# Shaping a minibinder against a SLAP domain-containing protein

A tryptophan on a helix, with small serine and alanine side chains nearby, marks the site explored here on a SLAP domain-containing protein from Bacillales. The sequence shown may be just one domain of it.

Target: MQQLQFEASWDKALAAEDRLEIKRIFDETKRHDQSDIVFTPIREANNHEEALLVTVLVHNFTNESLSFQNTRLLYSIQGEVIAEETFTLPALSIPHKTSMPWTFIFPKGSYQQQSDIVNGHIRLI

Starting 64-residue minibinder: ENEDFAELIYNRFKEINSDIEEVWYSEDDDEDVYYFNFPGGQAVFRTEKFDSEEDVERFIEEFQ

Predicted complex (target, then binder):
Amino acid sequence: MQQLQFEASWDKALAAEDRLEIKRIFDETKRHDQSDIVFTPIREANNHEEALLVTVLVHNFTNESLSFQNTRLLYSIQGEVIAEETFTLPALSIPHKTSMPWTFIFPKGSYQQQSDIVNGHIRLI
Amino acid sequence: ENEDFAELIYNRFKEINSDIEEVWYSEDDDEDVYYFNFPGGQAVFRTEKFDSEEDVERFIEEFQ
Repeated sequence: MQQLQFEASWDKALAAEDRLEIKRIFDETKRHDQSDIVFTPIREANNHEEALLVTVLVHNFTNESLSFQNTRLLYSIQGEVIAEETFTLPALSIPHKTSMPWTFIFPKGSYQQQSDIVNGHIRLI
Repeated sequence: ENEDFAELIYNRFKEINSDIEEVWYSEDDDEDVYYFNFPGGQAVFRTEKFDSEEDVERFIEEFQ
């Protein structure tokens, strides 16, 4: 059965309402009939340095631990690739059959500007 | 104000020897959001505002 976990800093910093919303998203998306990795959208923002912050629930539906070392991710909106970035994230290790939230940061200049509020999707390549 | 609280939170985290790199407050059309940046490119969000310095102090105490 898929489990929801929080990395230690997330566990300490999240407000109760934010934790409940992530739990709701997990409950709606935790059933999956393929053994793959799925990134479920939670929120998006730009920081003061114009980086794009993409927060997702990372579902590891596989039987292996998931980690990120030189891992390429695509960010797409309506089928159009907006950004591609390589991530090495030593703090993020997702056990088998486990989902964890994470914010992926796309630096200024690494993504195409969009005028609309976006519902983009991250994919592993 | 919440920008002032972000600075207060950052200073208090440094006092308790946290490895926090930045506390940032963002105001969007739909909601106010804090981001806590930790080493390794980690950004944790929080959408719940603080109403007072007392609320900030409680948050810091619970974080320890």

All structures and binding outcomes here come from computation, not measurement. Each variant is made from the best design so far, the reference, and compared with it. Mutations are always in the binder, and target residues are labelled as such.

## 1. Val33 to Arg, Phe36 to Trp

On the binder's second strand, Val33 grazes target Arg43 and Phe36 rests against target Ala13. The variant scores far below the reference, with no reliable binding pose. Two arginines may repel each other, or the larger ring may not fit.

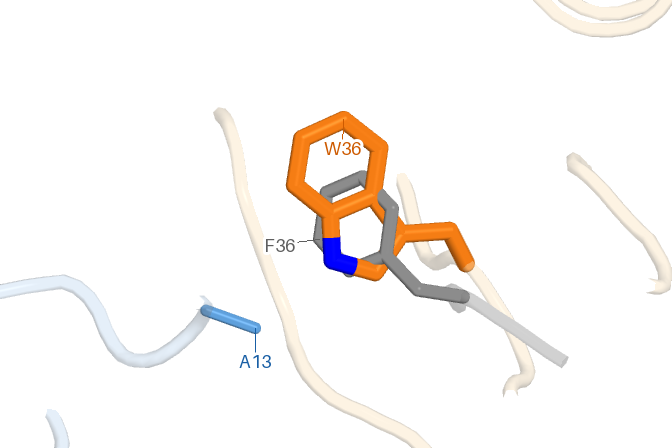
Phe36 to Trp beside target Ala13, with the old side chain gray, the new one orange and the target blue. Here and below, any dashes link polar atoms that lie close in one sampled model; the discussion ignores those that don't recur across predictions.

## 2. Phe38 to Leu, Gln42 to Asp, Glu48 to Arg

Phe38, on the second strand, touches target Ser9. Gln42, on the third, hydrogen-bonds to that serine and lies against target Trp102, while loop residue Glu48 meets target Ala15.

This combination underperforms badly in silico and cannot be placed confidently on the target. Three contacting side chains change together, so the cause is unresolved.

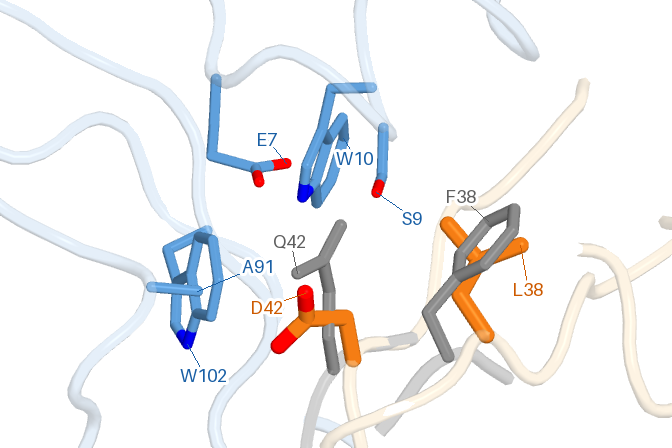
Gln42 to Asp and Phe38 to Leu, near target Ser9, Trp10 and Trp102.

## 3. Ala43 to Ser

Ala43, on the third strand, sits against target Thr103 and makes a backbone hydrogen bond to it. Serine is superior by the score, and this variant becomes the reference.

Both contacts survive. Elsewhere, binder Gln42 gains a hydrogen bond to target Glu7 and binder Arg46 gains one to the backbone of target Leu14, while binder Glu31 loses its salt bridge to target Arg43. The hydroxyl has no clear partner, so the benefit may come from the interface resettling.

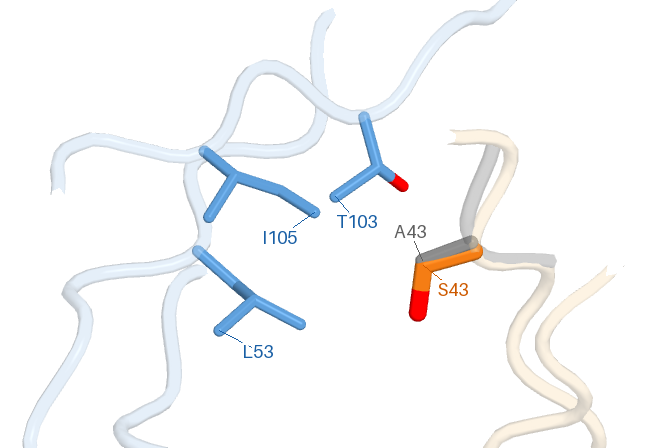
Ala43 to Ser, with target Leu53, Thr103 and Ile105.

## 4. Glu48 to Val

In the new reference, loop residue Glu48 has no consistent contact with the target. Valine here makes a much poorer predicted binder, without a dependable pose. The contacts do not explain this, though the loop's shape or charge may matter.

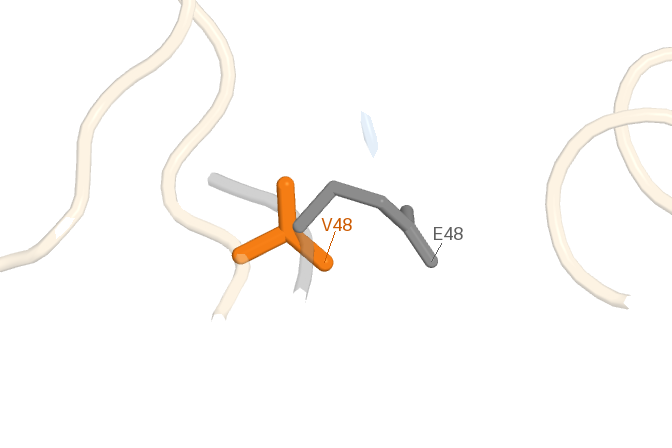
Glu48 to Val, with no target residue close enough to draw.

## 5. Glu22 to Gln, Phe36 to Leu, Arg46 to Glu

Glu22, on the first strand, hydrogen-bonds to target His48, and Phe36 brushes target Ala13. Arg46, on the third strand, bonds to the backbone of target Ala13 and Leu14.

By the score the variant is far inferior, and its placement is uncertain. Glutamate at 46 may be repelled by target Glu17 and Asp18, although the other mutations could contribute.

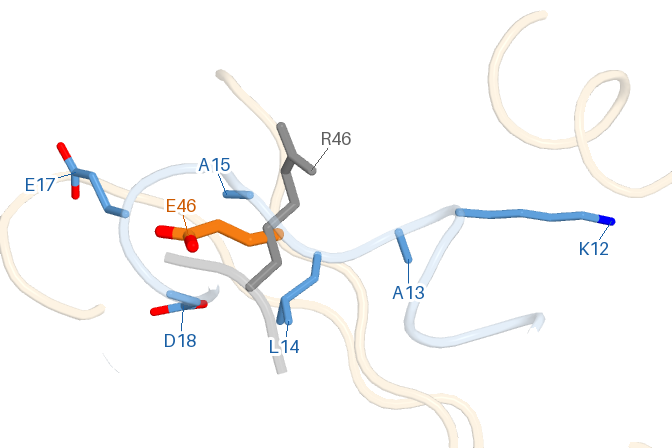
Arg46 to Glu, near target Ala13, Leu14, Glu17 and Asp18.

## 6. Tyr35 to Trp, Thr47 to Arg

Tyr35, on the second strand, hydrogen-bonds to target Arg43 and covers target Ala45 and Leu53. Loop residue Thr47 holds target Asp18 through backbone and side-chain hydrogen bonds.

The pair scores far below the reference and yields no convincing complex. Losing threonine's short-range bond is one possible cause, and extra bulk at 35 is another.

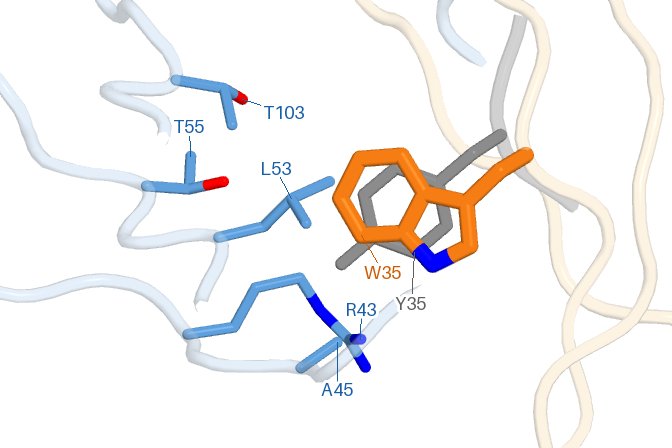
Tyr35 to Trp, laid onto the earlier design's pose near target Arg43, Ala45 and Leu53.

## 7. Asp29 to Tyr, Gln42 to Arg, Val44 to Leu

Loop residue Asp29 forms a salt bridge with target Arg43, and Gln42 bonds to target Glu7 and Ser9. Val44, on the third strand, nestles among target Ser9, Trp10, Ala13 and Leu14.

The variant underperforms in silico. Tyr29 only skims target Val118, Arg42 loses the bond to target Glu7, and Leu44 loses touch with target Leu14. Binder Glu31 regains its salt bridge, which apparently does not compensate.

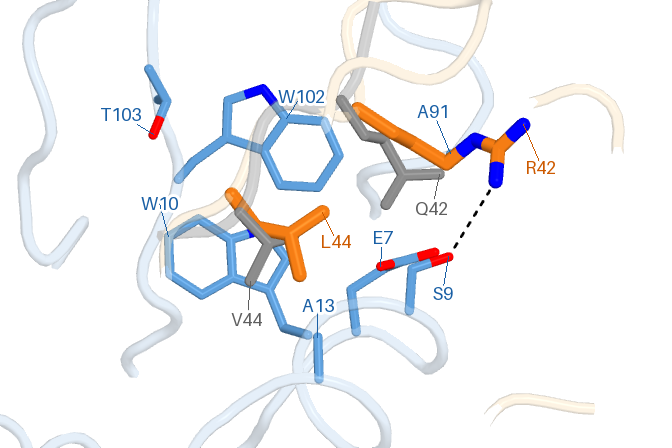
Gln42 to Arg and Val44 to Leu, with target Glu7, Ser9, Trp10 and Trp102.

## 8. Gly41 to Thr, Gln42 to Trp

Gly41, on the third strand, lightly meets target Ile105, while Gln42 bonds to target Glu7 and Ser9. The result is a far poorer predicted binder with no trustworthy pose. Two larger residues may crowd the strand, and tryptophan cannot reproduce glutamine's hydrogen bonding.

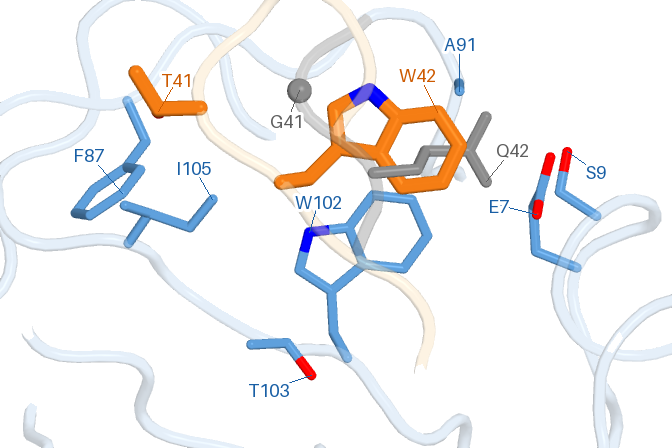
Gln42 to Trp and Gly41 to Thr, near target Ser9, Trp102 and Ile105.

## 9. Ser43 to Ala, Thr47 to Arg

Ser43 makes a backbone bond to target Thr103, and Thr47 bonds to target Asp18. This variant is far inferior by the score and lacks a reliable pose.

Alanine undoes an earlier gain, but the starting design docks with it. Suspicion therefore falls on Arg47, shared with variant 6: opposite charge may not replace threonine's close fit to the aspartate.

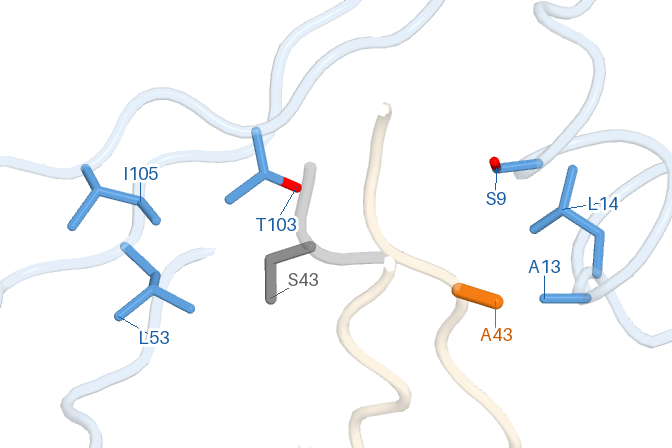
Ser43 to Ala, laid onto the earlier design's pose near target Thr103 and Ile105.

## 10. Phe36 to Leu, Arg46 to Ile

Phe36 just reaches target Ala13. Arg46 bonds to the target backbone and lies along target Leu14 and Ala15. Together the mutations score far below the reference.

Leu36 keeps a glancing contact, and Ile46 only brushes target Ala13 and Asp18. Branched isoleucine may fit poorly, or the binder may need the ring at 36, also removed in variant 5.

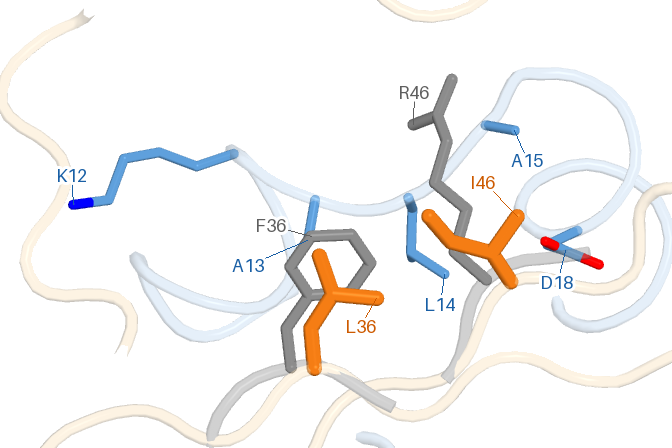
Arg46 to Ile and Phe36 to Leu, with target Ala13, Leu14 and Asp18.

## 11. Trp24 to Leu, Phe38 to Ala

Trp24, on the first strand, spans target Asn46, Asn47 and Leu53, and Phe38 rests on target Ser9. The variant underperforms severely in silico, with no clear docking position. Shrinking both aromatics probably removes packing at separate parts of the interface.

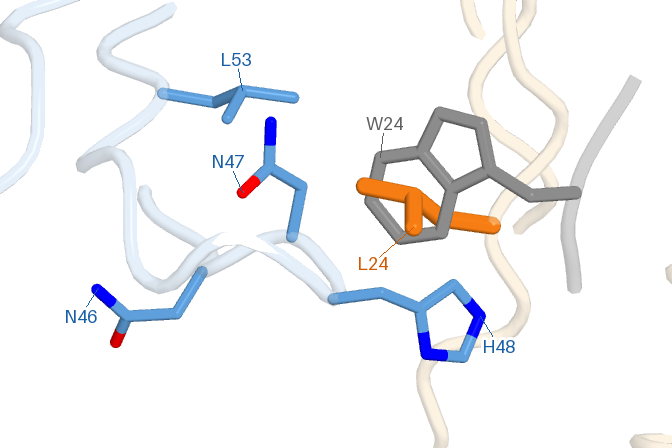
Trp24 to Leu, near target Asn46, Asn47, His48 and Leu53.

## 12. Glu3 to Asp, Arg46 to Met, Phe50 to Ile

Neither Glu3, in the first helix, nor loop residue Phe50 steadily touches the target. Arg46 bonds to the backbone of target Ala13 and Leu14. This variant outperforms the reference in silico, and all three mutations carry forward.

Met46 merely grazes target Ala15 and Asp18, and Asp3 and Ile50 make no steady contact. However, binder Glu31 recovers its salt bridge to target Arg43, and Gln42 trades its bond to target Glu7 for bonds to target Thr103. The gain may reflect this reseating.

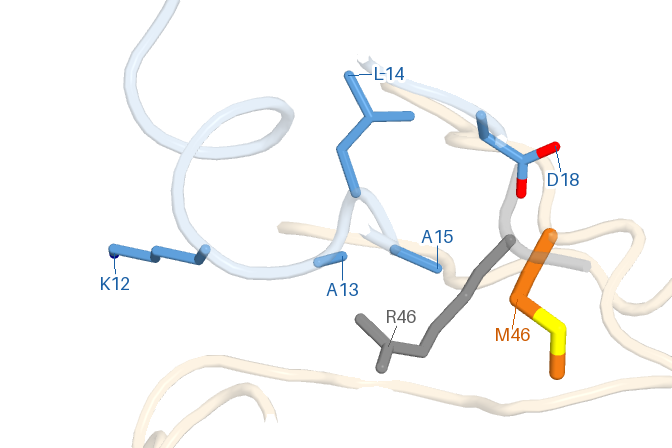
Arg46 to Met, beside target Ala13, Leu14, Ala15 and Asp18.

## 13. Tyr25 to His, Ser43 to Met, Phe45 to Ile

Tyr25, on the first strand, has no regular target partner, and Ser43 bonds to target Thr103. Phe45, on the third strand, sits among target Trp10, Asp18, Ile42, Arg43 and Thr55.

The outcome is a much poorer predicted binder whose pose is unresolved. Isoleucine may fail to fill the ring's pocket, though the other changes could also hurt.

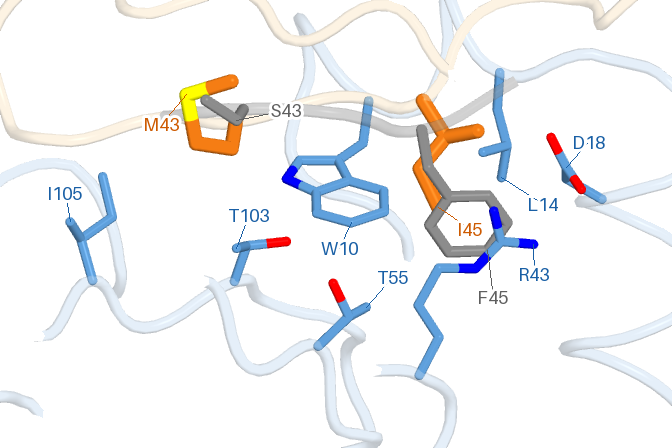
Phe45 to Ile and Ser43 to Met, with target Trp10, Arg43, Thr55 and Thr103.

## 14. Phe13 to Tyr, Phe45 to Asn

Phe13, in the first helix, leans on target Lys12 and Ala13, while Phe45 occupies the pocket beside target Trp10. The variant scores far below the reference, with no credible pose. Both replacements of Phe45 accompany large losses, suggesting that the pocket favors an aromatic ring, although neither is tested alone.

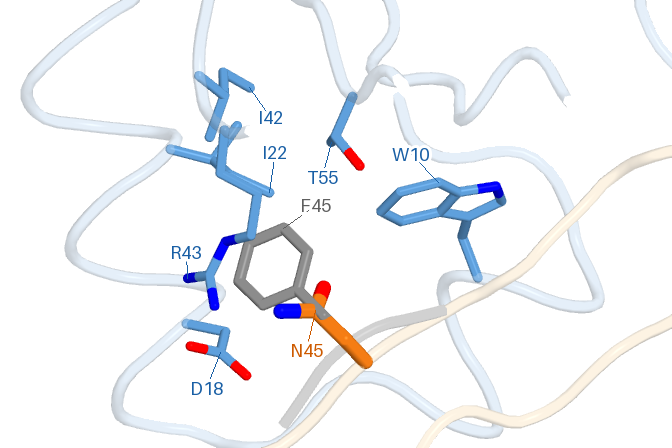
Phe45 to Asn, among target Trp10, Asp18, Ile42, Arg43 and Thr55.

## 15. Met46 to Arg

Met46 lightly touches target Ala15 and Asp18. Restoring arginine proves far inferior by the score.

Arg46 again bonds to the backbone of target Ala13 and Leu14, but binder Glu31 loses its salt bridge and Gln42 loses its bond to the backbone of target Thr103. This single change shows that methionine is favored over arginine in this background, perhaps because arginine's local bonds pull the binder from a better overall position.

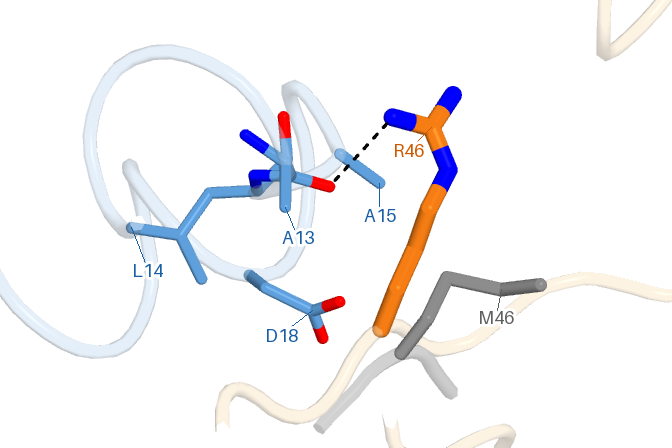
Met46 to Arg, next to target Ala13, Leu14, Ala15 and Asp18.

## 16. Ser26 to Gln, Tyr35 to Trp

Ser26, on the first strand, skims target Ala45 and Asn46, and Tyr35 lies over target Ala45 and Leu53. The pair scores above the reference and replaces it.

The longer Gln26 hydrogen-bonds to the backbone of target Asn46, while Trp35 extends its packing to target Arg43. Either could supply the gain. That Trp35 is accepted here adds to the suspicion against Arg47 in variant 6.

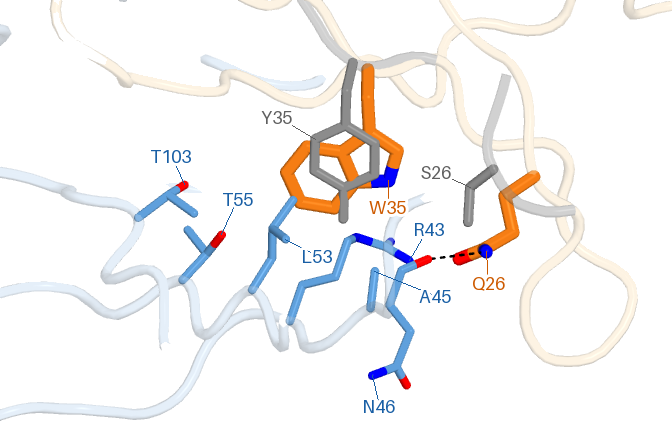
Tyr35 to Trp and Ser26 to Gln, with target Arg43, Ala45, Asn46 and Leu53.

## 17. Ser43 to Asn, Val44 to Phe, Glu62 to Gly

Ser43 bonds to target Thr103, and Val44 touches target Ser9 and Trp10. Glu62, in the second helix, bonds to the backbone of target Ala16. In silico, the variant underperforms by a wide margin.

Asn43 adds packing against target Thr103 and Ile105, and Phe44 reaches target Ala13. But Gly62 loses the hydrogen bond, and binder Asp19 loses a salt bridge to target Lys12. Added bulk may displace neighboring contacts, and glycine may loosen the helix.

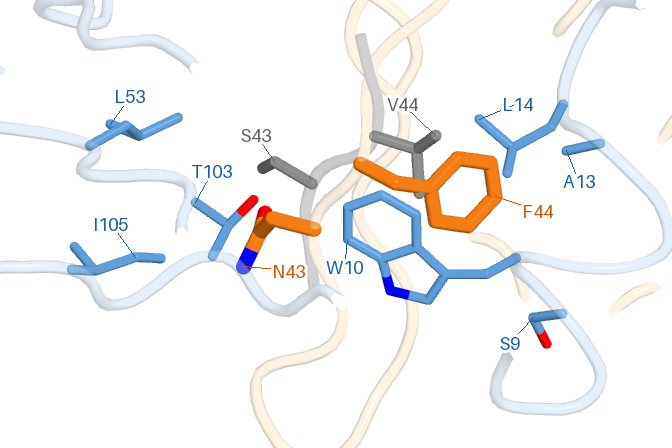
Val44 to Phe and Ser43 to Asn, near target Trp10, Ala13, Thr103 and Ile105.

## What the predictions favor

The best design is variant 16, a far better predicted binder than the start, with a confidently modelled interface. It carries Glu3 to Asp, Ser26 to Gln, Tyr35 to Trp, Ala43 to Ser, Arg46 to Met and Phe50 to Ile.

Final design: ENDDFAELIYNRFKEINSDIEEVWYQEDDDEDVYWFNFPGGQSVFMTEKIDSEEDVERFIEEFQ

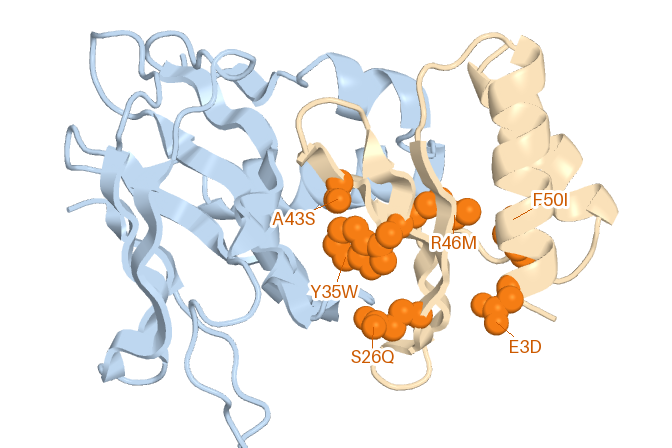
The final complex, with the target pale blue, the binder pale orange and side chains that differ from the start as orange spheres.

The binder's third strand carries the center of the interface. The predictions favor glutamine at 42 and serine at 43 for bonding to target Thr103, compact valine at 44, and phenylalanine at 45 beside target Trp10. At 46 they prefer flexible, neutral methionine to arginine, followed by threonine at 47 to bond with target Asp18 and glutamate over valine at 48.

Around that center, they favor aromatics at 24 and 35 against target Leu53, and at 36 and 38 against target Ala13. Binder Gln26 reaches the target backbone, while acidic residues at 28 and 31 pair with target Arg43, and one at 19 with target Lys12.

Most of these preferences are inferred from combined mutations or modelled contacts, and only positions 43, 46 and 48 are tested alone. Within that limit, the predictions argue against shrinking the interface aromatics, crowding positions 41 to 44, or placing arginine at 46 or 47.